# Fitting a nanobody to a bacterial RNase H domain

Let's begin with a tyrosine. It sits on a strand of our target, a bacterial RNase H type-1 domain-containing protein, and offers an aromatic ring in a site otherwise rich in acidic side chains. Nothing here is measured at the bench: structures and binding outcomes alike are computed predictions.

Here is the target: MKTVNIYIETTIKSPIVKDGKYASALVFTRSNGEEAYRVMSGEECESTYNRLTLIAIIKSLQKLKEQCHVVIHTDNAYIKNISEQGAPEKWRRSEWKKATGAEVQNKELWKMYLEEAEKHETEFRFCASNDYQGLLREELT

And here is our starting binder, a nanobody: QLQLVESGGGLVQAGGSMRLSCAASRNITRYAMGWHRQAPGKQRELVAKILAKRTYYADSVKGRFTISRDNTKNTVYLQMNSLKVEDTAVYYCAALSPRTGEEYWGQGTQVTVSS

A model of the two together, with the target as the first chain:
Amino acid sequence: MKTVNIYIETTIKSPIVKDGKYASALVFTRSNGEEAYRVMSGEECESTYNRLTLIAIIKSLQKLKEQCHVVIHTDNAYIKNISEQGAPEKWRRSEWKKATGAEVQNKELWKMYLEEAEKHETEFRFCASNDYQGLLREELT
Amino acid sequence: QLQLVESGGGLVQAGGSMRLSCAASRNITRYAMGWHRQAPGKQRELVAKILAKRTYYADSVKGRFTISRDNTKNTVYLQMNSLKVEDTAVYYCAALSPRTGEEYWGQGTQVTVSS
Repeated sequence: MKTVNIYIETTIKSPIVKDGKYASALVFTRSNGEEAYRVMSGEECESTYNRLTLIAIIKSLQKLKEQCHVVIHTDNAYIKNISEQGAPEKWRRSEWKKATGAEVQNKELWKMYLEEAEKHETEFRFCASNDYQGLLREELT
Repeated sequence: QLQLVESGGGLVQAGGSMRLSCAASRNITRYAMGWHRQAPGKQRELVAKILAKRTYYADSVKGRFTISRDNTKNTVYLQMNSLKVEDTAVYYCAALSPRTGEEYWGQGTQVTVSS
């Protein structure tokens, strides 16, 4: 099973709503140690930090043609922590309602995330910075 | 259309050093840049590659060759130290777009290492 490292960058880093962009680098290591790369980007009007992060993850996972061990590197601690705590799976079991009865924010994106992530062995790593950050920020301009 | 032009090749004694340059016609920040070489009668092989802050070297050149880039000058370098006769080849600069998969190649520069 191949290991794929996915690095995420977004134009929004705070809890604001505005037009935003995302970029990701998908990095595969070949048997000889050489890295192979894909880069992708996109945008969403009236988006948020959490939405752009989820969209980038979903779109990156959709590029994978086979089951992989996927390591998602993000500076979005909320997305990492919520995913690792199993909250999306619990929300699915409770028909996407919080204990208060309120709807889960970004429910449709979390549904898509689960559909894609469950095709793979997926894990998260928090990274405030990474070696691809400059490349990804150039992609966002 | 990204154009790549190599320079800096020539004749050098074994044990010597040489620096190759690759001038690109536009900004290279988004590209994976690399040096390949082809000796007479052999397949072209990857020598070194750089993308962002990540580098890769073929085992045959590790510790002797260093790839670097200057994005403000749209230039990639290959510093070759402790040269061996086996390093004799035509050296090509290459660029790969990780977004589109498009590859661009220079025309090559000859490096000849004499004993």

Numbering runs sequentially along each chain, with no antibody scheme. Our tyrosine is the target's Tyr37, on a strand that also carries Glu34, Glu35, Arg38 and Val39. Nearby, Asp131 leads into a helical stretch with Tyr132, Leu135, Glu138 and Glu139. The nanobody meets this surface with all three binding loops, CDR1, CDR2 and CDR3. Each round starts from the best design so far.

## The loops facing the acidic side chains

Round 1 is T29R+A32D, both in CDR1. The binder's Thr29 rests against target Glu138, while its Ala32 has no steady partner. If this pair is tested, it should come out far behind the starting design. No reliable bound arrangement emerges. An extra carboxylate may be unwelcome on so acidic a surface, but we can't separate the two changes.

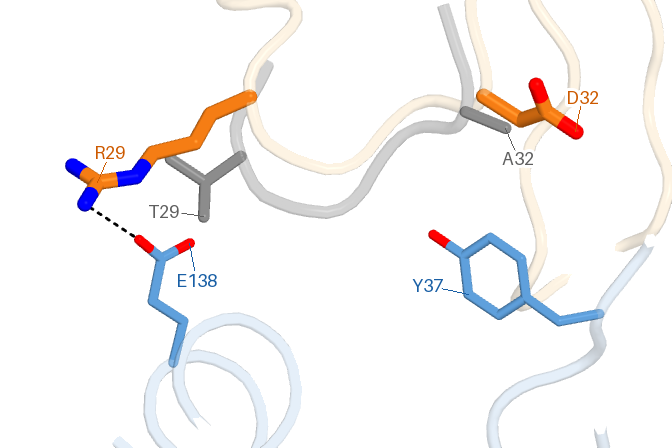
T29R+A32D near Tyr37 and Glu138, with old side chains in gray, new ones in orange and target residues in blue. Dashes in these pictures mark polar contacts in a single prediction; the text follows the consensus of the predictions, so the two can differ.

Round 2 is R54Q+R99W. In CDR2, Arg54 forms salt bridges with the target's Glu35 and Asp131 and leans on Tyr132; in CDR3, Arg99 pairs with target Glu139. Compared with the starting design, these changes produce much looser predicted binding. The nanobody's placement becomes uncertain, plausibly because two loops lose a complementary charge at once.

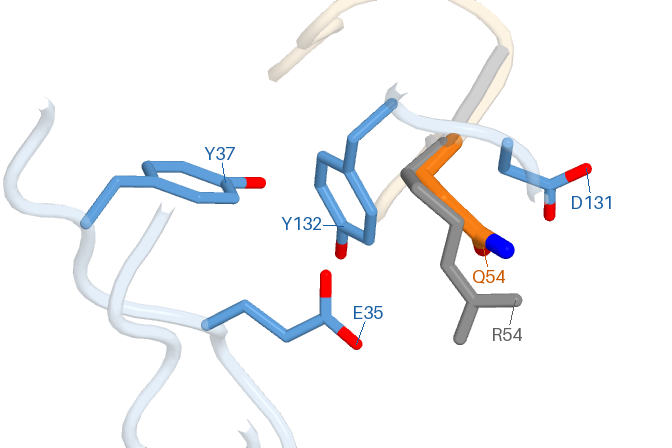
R54Q laid onto the earlier design's pose, with target Glu35, Tyr37, Asp131 and Tyr132.

Round 3 is T29R+A52V. The binder's Thr29 touches target Glu138, and its Ala52, in CDR2, lies against target Tyr132. With the start as baseline, the pair sharply lowers predicted affinity. There are no trustworthy new contacts to read. Branched valine might crowd the tyrosine, or the long arginine might fit poorly.

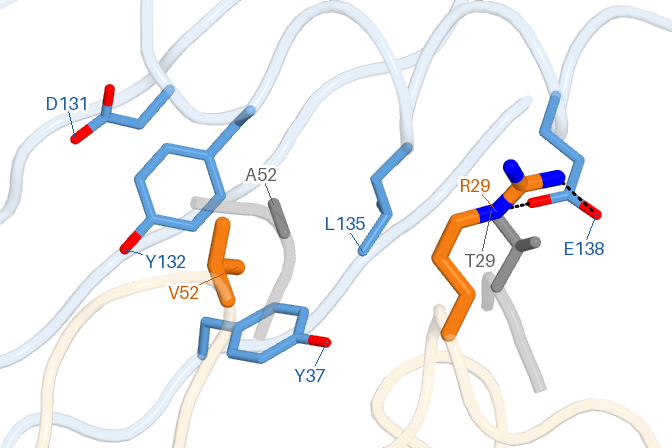
T29R+A52V with target Tyr37, Asp131, Tyr132, Leu135 and Glu138.

Round 4 is Y56F+S97R. Tyr56 in CDR2 covers the target's Gly33 and Glu34, while Ser97 in CDR3 makes no lasting contact. Put to the test, this design should come out ahead of the start, so we carry both changes forward. Phe56 keeps the old contacts and adds target Asn32. Arg97 forms a salt bridge with target Glu139, which the binder's Arg30 now touches too. Either the added charge pair or the less polar ring could be helping.

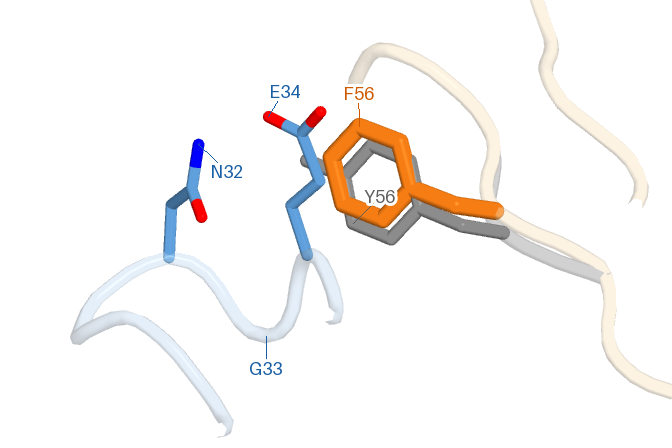
Y56F beside target Asn32, Gly33 and Glu34.

Round 5 is N27H+K49N+R99N. The binder's Asn27 only grazes target Glu138. Its Lys49 pairs with target Glu34 and hydrogen-bonds to the Glu35 backbone, and its Arg99 touches target Val39 and pairs with Glu139. Compared with the best design so far, the trio produces looser modelled binding. His27 gains a hydrogen bond to Glu138, but Asn49 lets go, Asn99 keeps only Val39, and binder Arg30 leaves Glu139. The lost salt bridges probably outweigh the gain.

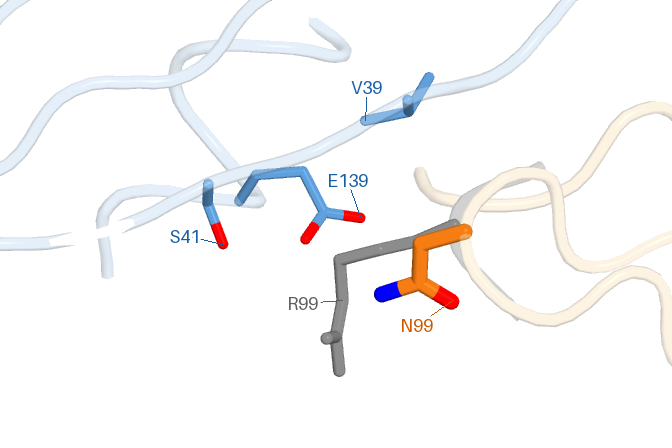
R99N with target Val39, Ser41 and Glu139.

Round 6 is R54L alone, replacing the arginine that spans target Glu35, Asp131 and Tyr132. Against the best design so far, it greatly lowers predicted affinity. Leucine touches Glu35 and Tyr132 but cannot form salt bridges. Among several shifts elsewhere, the binder's Pro98 loses its backbone hydrogen bond to target Val39. Hydrocarbon seems a poor substitute for charge between two acids.

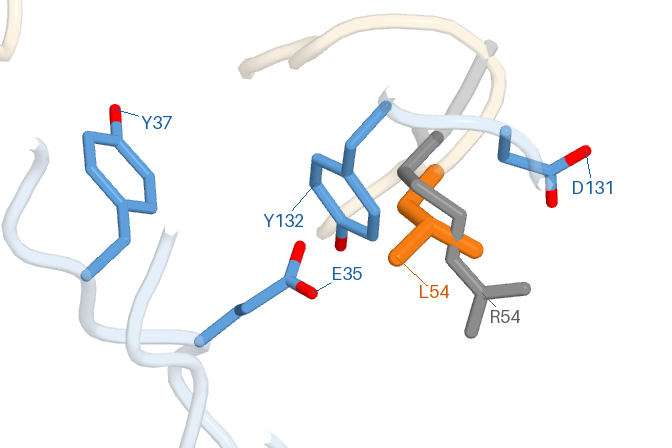
R54L among target Glu35, Tyr37, Asp131 and Tyr132.

## The strand and its neighbouring loop

Round 7 is R30K+A32L+G101L. In CDR1, Arg30 lies against target Glu138 and Glu139, making a salt bridge to the former. The binder's Ala32 and, in CDR3, Gly101 have no regular partners. If tested, this combination should finish ahead of the best design so far, and we keep all three changes.

Leu32 now reaches target Tyr37, and Leu101 meets target Arg38. Lys30 touches both glutamates without the salt bridge, and binder Phe56 slips off target Asn32. Filling unused space with nonpolar side chains is a likely benefit, though no single change can claim the credit.

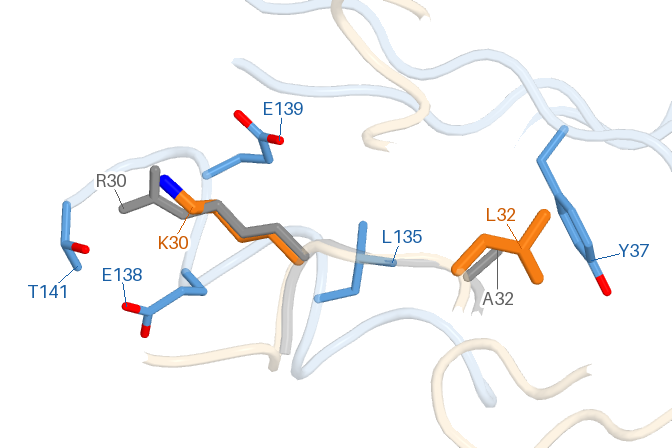
R30K+A32L with target Tyr37, Leu135, Glu138, Glu139 and Thr141.

Round 8 is L51M+P98I. Leu51 in CDR2 nestles among the target's Tyr37, Tyr132 and Leu135. Pro98 in CDR3 lies on target Arg38 and Val39, bonding backbone to backbone with the valine. Relative to the best design so far, the pair produces far looser predicted binding. The complex has no dependable geometry. Both replacements are hydrophobic, which suggests that shape matters at one or both positions.

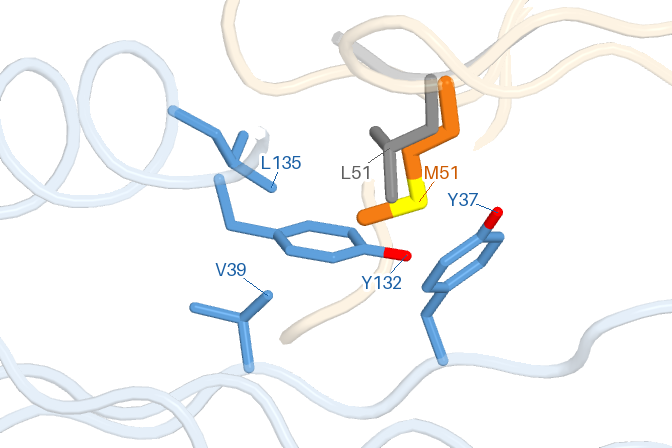
L51M with target Tyr37, Val39, Tyr132 and Leu135.

Round 9 is F56Y, returning a hydroxyl to the binder ring that covers target Gly33 and Glu34. With the best design so far as baseline, it lowers computed affinity. Tyrosine touches the same residues, so the contacts don't explain the drop; perhaps the hydroxyl sheds water without finding a partner. This does isolate one change from round 4, and it supports phenylalanine.

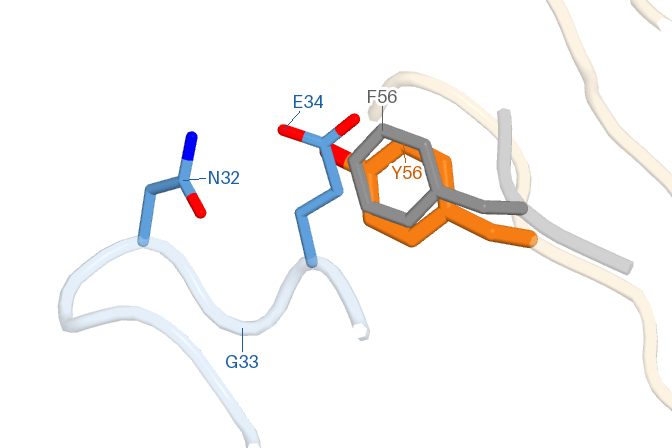
F56Y beside target Asn32, Gly33 and Glu34.

## The helix and its glutamates

Round 10 is R97K, at the binder arginine that pairs with target Glu139. In a test, it should fall far behind the best design so far. Although the charge is preserved, the nanobody finds no convincing position. Arginine's reach and broad hydrogen-bonding tip may matter. Yet the starting design docks with serine here, so a missing salt bridge can't be the whole explanation.

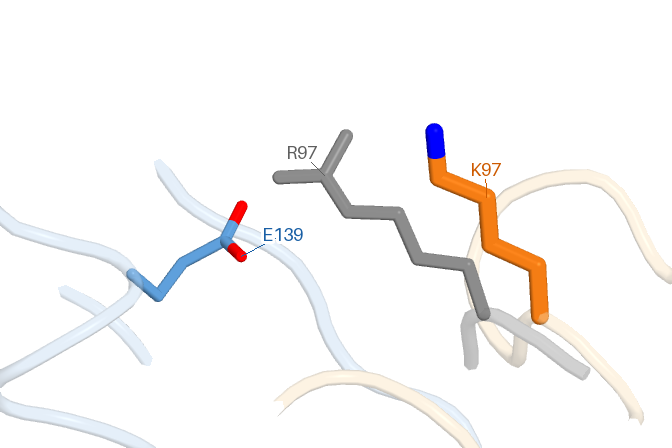
R97K and target Glu139.

Round 11 is T29R+K30Y. Both binder residues touch target Glu138, and Lys30 also reaches Glu139. Compared with the best design so far, the pair produces looser predicted binding. Arg29 has no stable contact, while Tyr30 lies along target Gly134, Leu135 and Glu138, away from Glu139. Binder Pro98 also loses target Arg38. Every design with Arg29 has now lost ground, though always alongside another change.

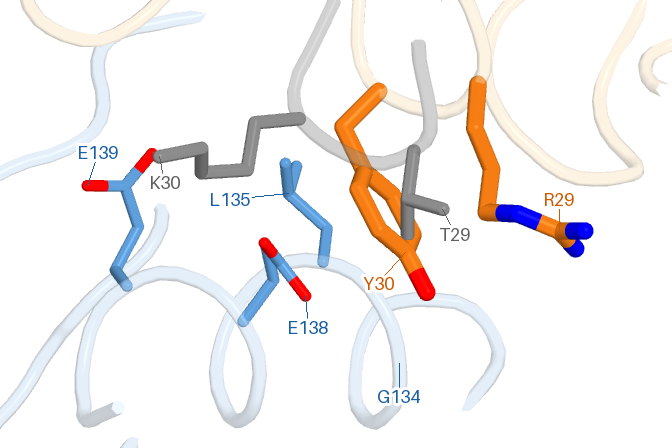
T29R+K30Y with target Gly134, Leu135, Glu138 and Glu139.

Round 12 is R97K+R99S. Both CDR3 arginines form salt bridges with target Glu139, and Arg99 also rests on Val39. Taking the best design so far as baseline, these changes steeply lower expected affinity. The bound arrangement is unresolved. Since R97K does that by itself, we learn little about the serine.

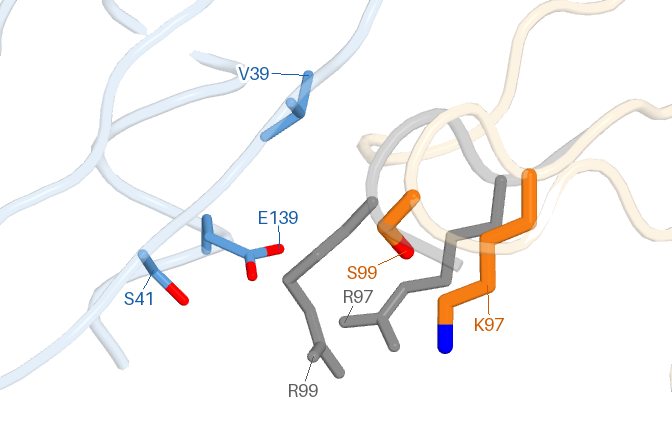
R97K+R99S with target Val39, Ser41 and Glu139.

Round 13 is T29N+A52Y+R99Y, one change in each loop. Thr29 touches target Glu138, Ala52 brushes target Asp131 and Tyr132, and Arg99 holds target Val39 and Glu139. If tested, this design should trail the best design so far by a wide margin. Its contacts can't be assigned with confidence. A bulky ring in alanine's place and a lost charge pair are both reasonable suspects.

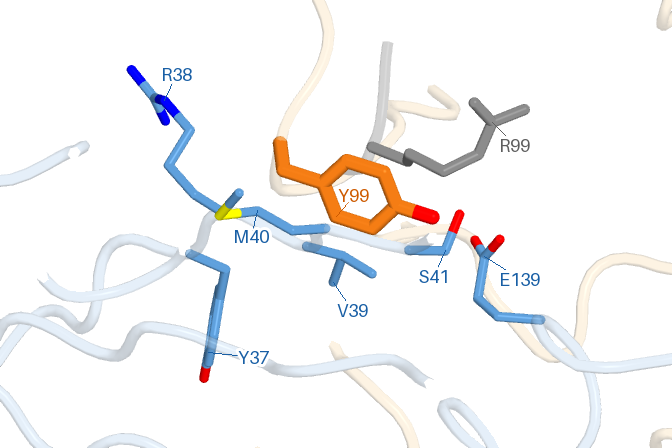
R99Y laid onto the earlier design's pose, near target Tyr37, Arg38, Val39 and Glu139.

## Across strand and helix

Round 14 is K30Q+L32D+L51Y. The binder's Lys30 touches target Glu138 and Glu139. Its Leu32 and Leu51 share target Tyr37, with Leu51 also meeting Tyr132 and Leu135. Set against the best design so far, the changes produce much looser modelled binding. No clear docking survives. Both designs with Asp32 fare badly, as we might expect from burying a charge beside an aromatic ring, but neither isolates it.

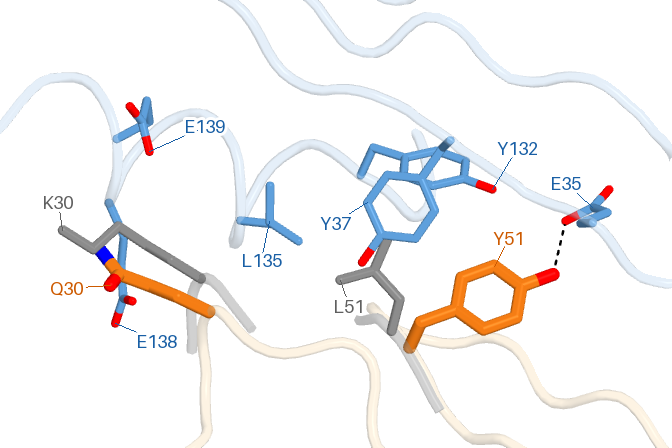
K30Q+L51Y with target Glu35, Tyr37, Tyr132, Leu135, Glu138 and Glu139.

Round 15 is K30N+R54V. The binder's Lys30 lies against the target's helix glutamates, and its Arg54 pairs with target Glu35 and Asp131. Relative to the best design so far, this greatly lowers predicted affinity. We get no credible placement. Given round 6, removing Arg54 may be enough to account for that, leaving asparagine's effect unknown.

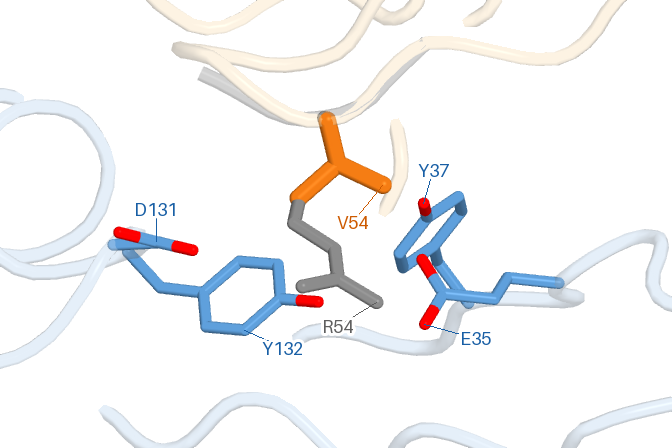
R54V laid onto the earlier design's pose, with target Glu35, Tyr37, Asp131 and Tyr132.

Round 16 is P98F, at the CDR3 proline that touches target Arg38 and bonds to the Val39 backbone. If it is tested, it should land far behind the best design so far. Phenylalanine touches target Tyr37 and Val39, but the backbone bond is gone. Binder Leu32 loses Tyr37, Lys49 loses its bond to target Glu35, and Arg54 its bridge to target Asp131. The large ring apparently unsettles all three loops.

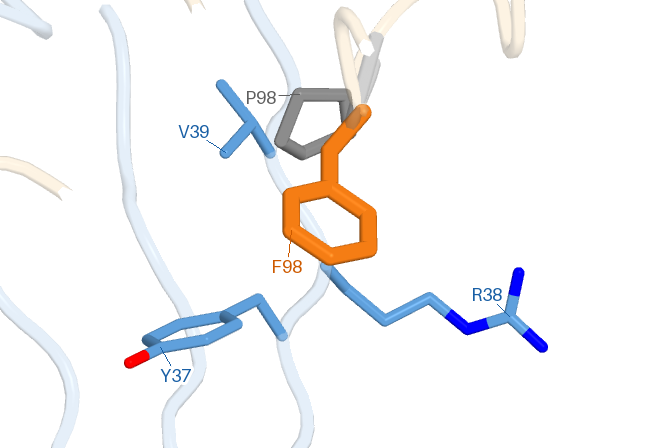
P98F against target Tyr37, Arg38 and Val39.

Round 17 is L51M alone, at the binder leucine between target Tyr37, Tyr132 and Leu135. Compared with the best design so far, it produces far looser predicted binding. Methionine keeps Tyr37 and Leu135 but misses Tyr132. Branched leucine probably fills this space better than a flexible, unbranched chain, and this change alone could account for round 8.

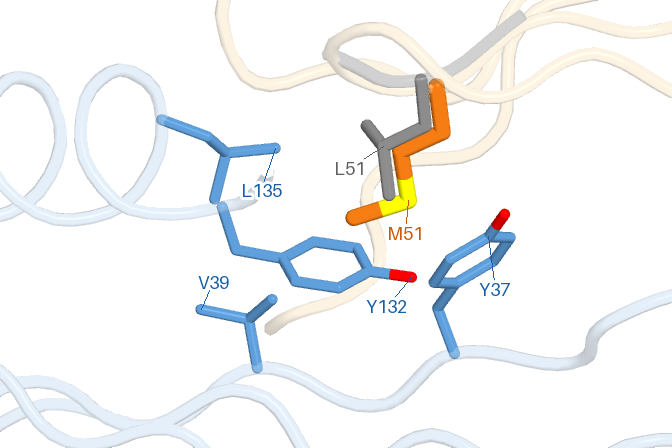
L51M among target Tyr37, Val39, Tyr132 and Leu135.

Round 18 is T29I, at the CDR1 threonine resting on target Glu138. With the best design so far as baseline, it raises predicted affinity, and we keep it. Isoleucine touches the same glutamate, while binder Arg54 loses its contact and salt bridge with target Asp131, so the contacts don't explain the gain. Isoleucine retains threonine's branching and may better suit the hydrocarbon part of the glutamate.

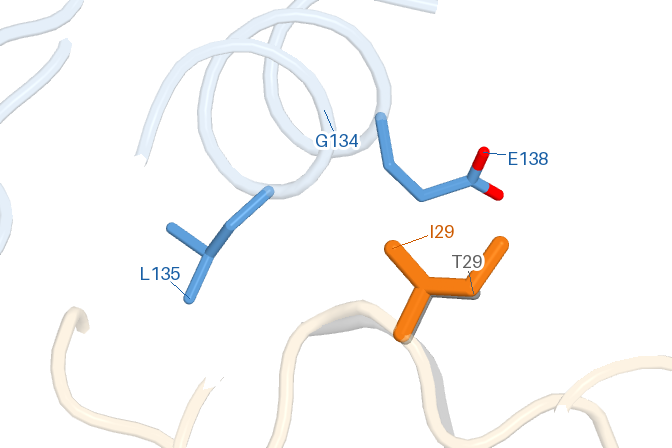
T29I with target Gly134, Leu135 and Glu138.

## The whole interface

Our best design overall carries T29I+R30K+A32L+Y56F+S97R+G101L. It is predicted to bind far better than the start, and its interface is modelled with confidence.

Here is its sequence: QLQLVESGGGLVQAGGSMRLSCAASRNIIKYLMGWHRQAPGKQRELVAKILAKRTFYADSVKGRFTISRDNTKNTVYLQMNSLKVEDTAVYYCAALRPRTLEEYWGQGTQVTVSS

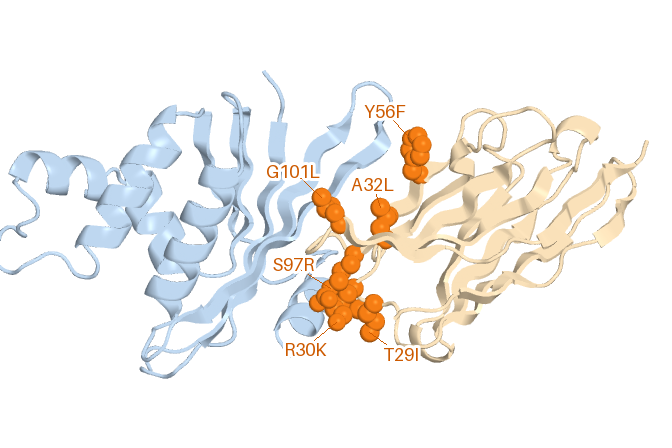
The final complex, with the target in pale blue, the binder in pale orange and side chains that differ from the start as orange spheres.

So what does this target want? Around its Tyr37, the predictions favor closely fitted nonpolar side chains: the binder's Leu51 between strand and helix, and its Pro98 with a backbone bond to target Val39. Leucines at binder positions 32 and 101 extend that packing, though they arrive together with Lys30 and share the credit. Toward the edges, the binder does better with Phe56 than tyrosine, and with Ile29 than threonine.

Opposite the target's acids, the predictions favor positive charge: binder Arg54 for Glu35, Arg97 and Arg99 for Glu139, and Lys49 for Glu34. The cases for Arg99 and Lys49 rest on combined changes, and the bridge to target Asp131 appears dispensable.

On the binder, they argue against uncharged replacements for Arg54, phenylalanine at 98 and, less certainly, aspartate at 32 or arginine at 29. They also warn against swaps that look conservative: methionine for Leu51 and lysine for Arg97 each carry a large predicted cost.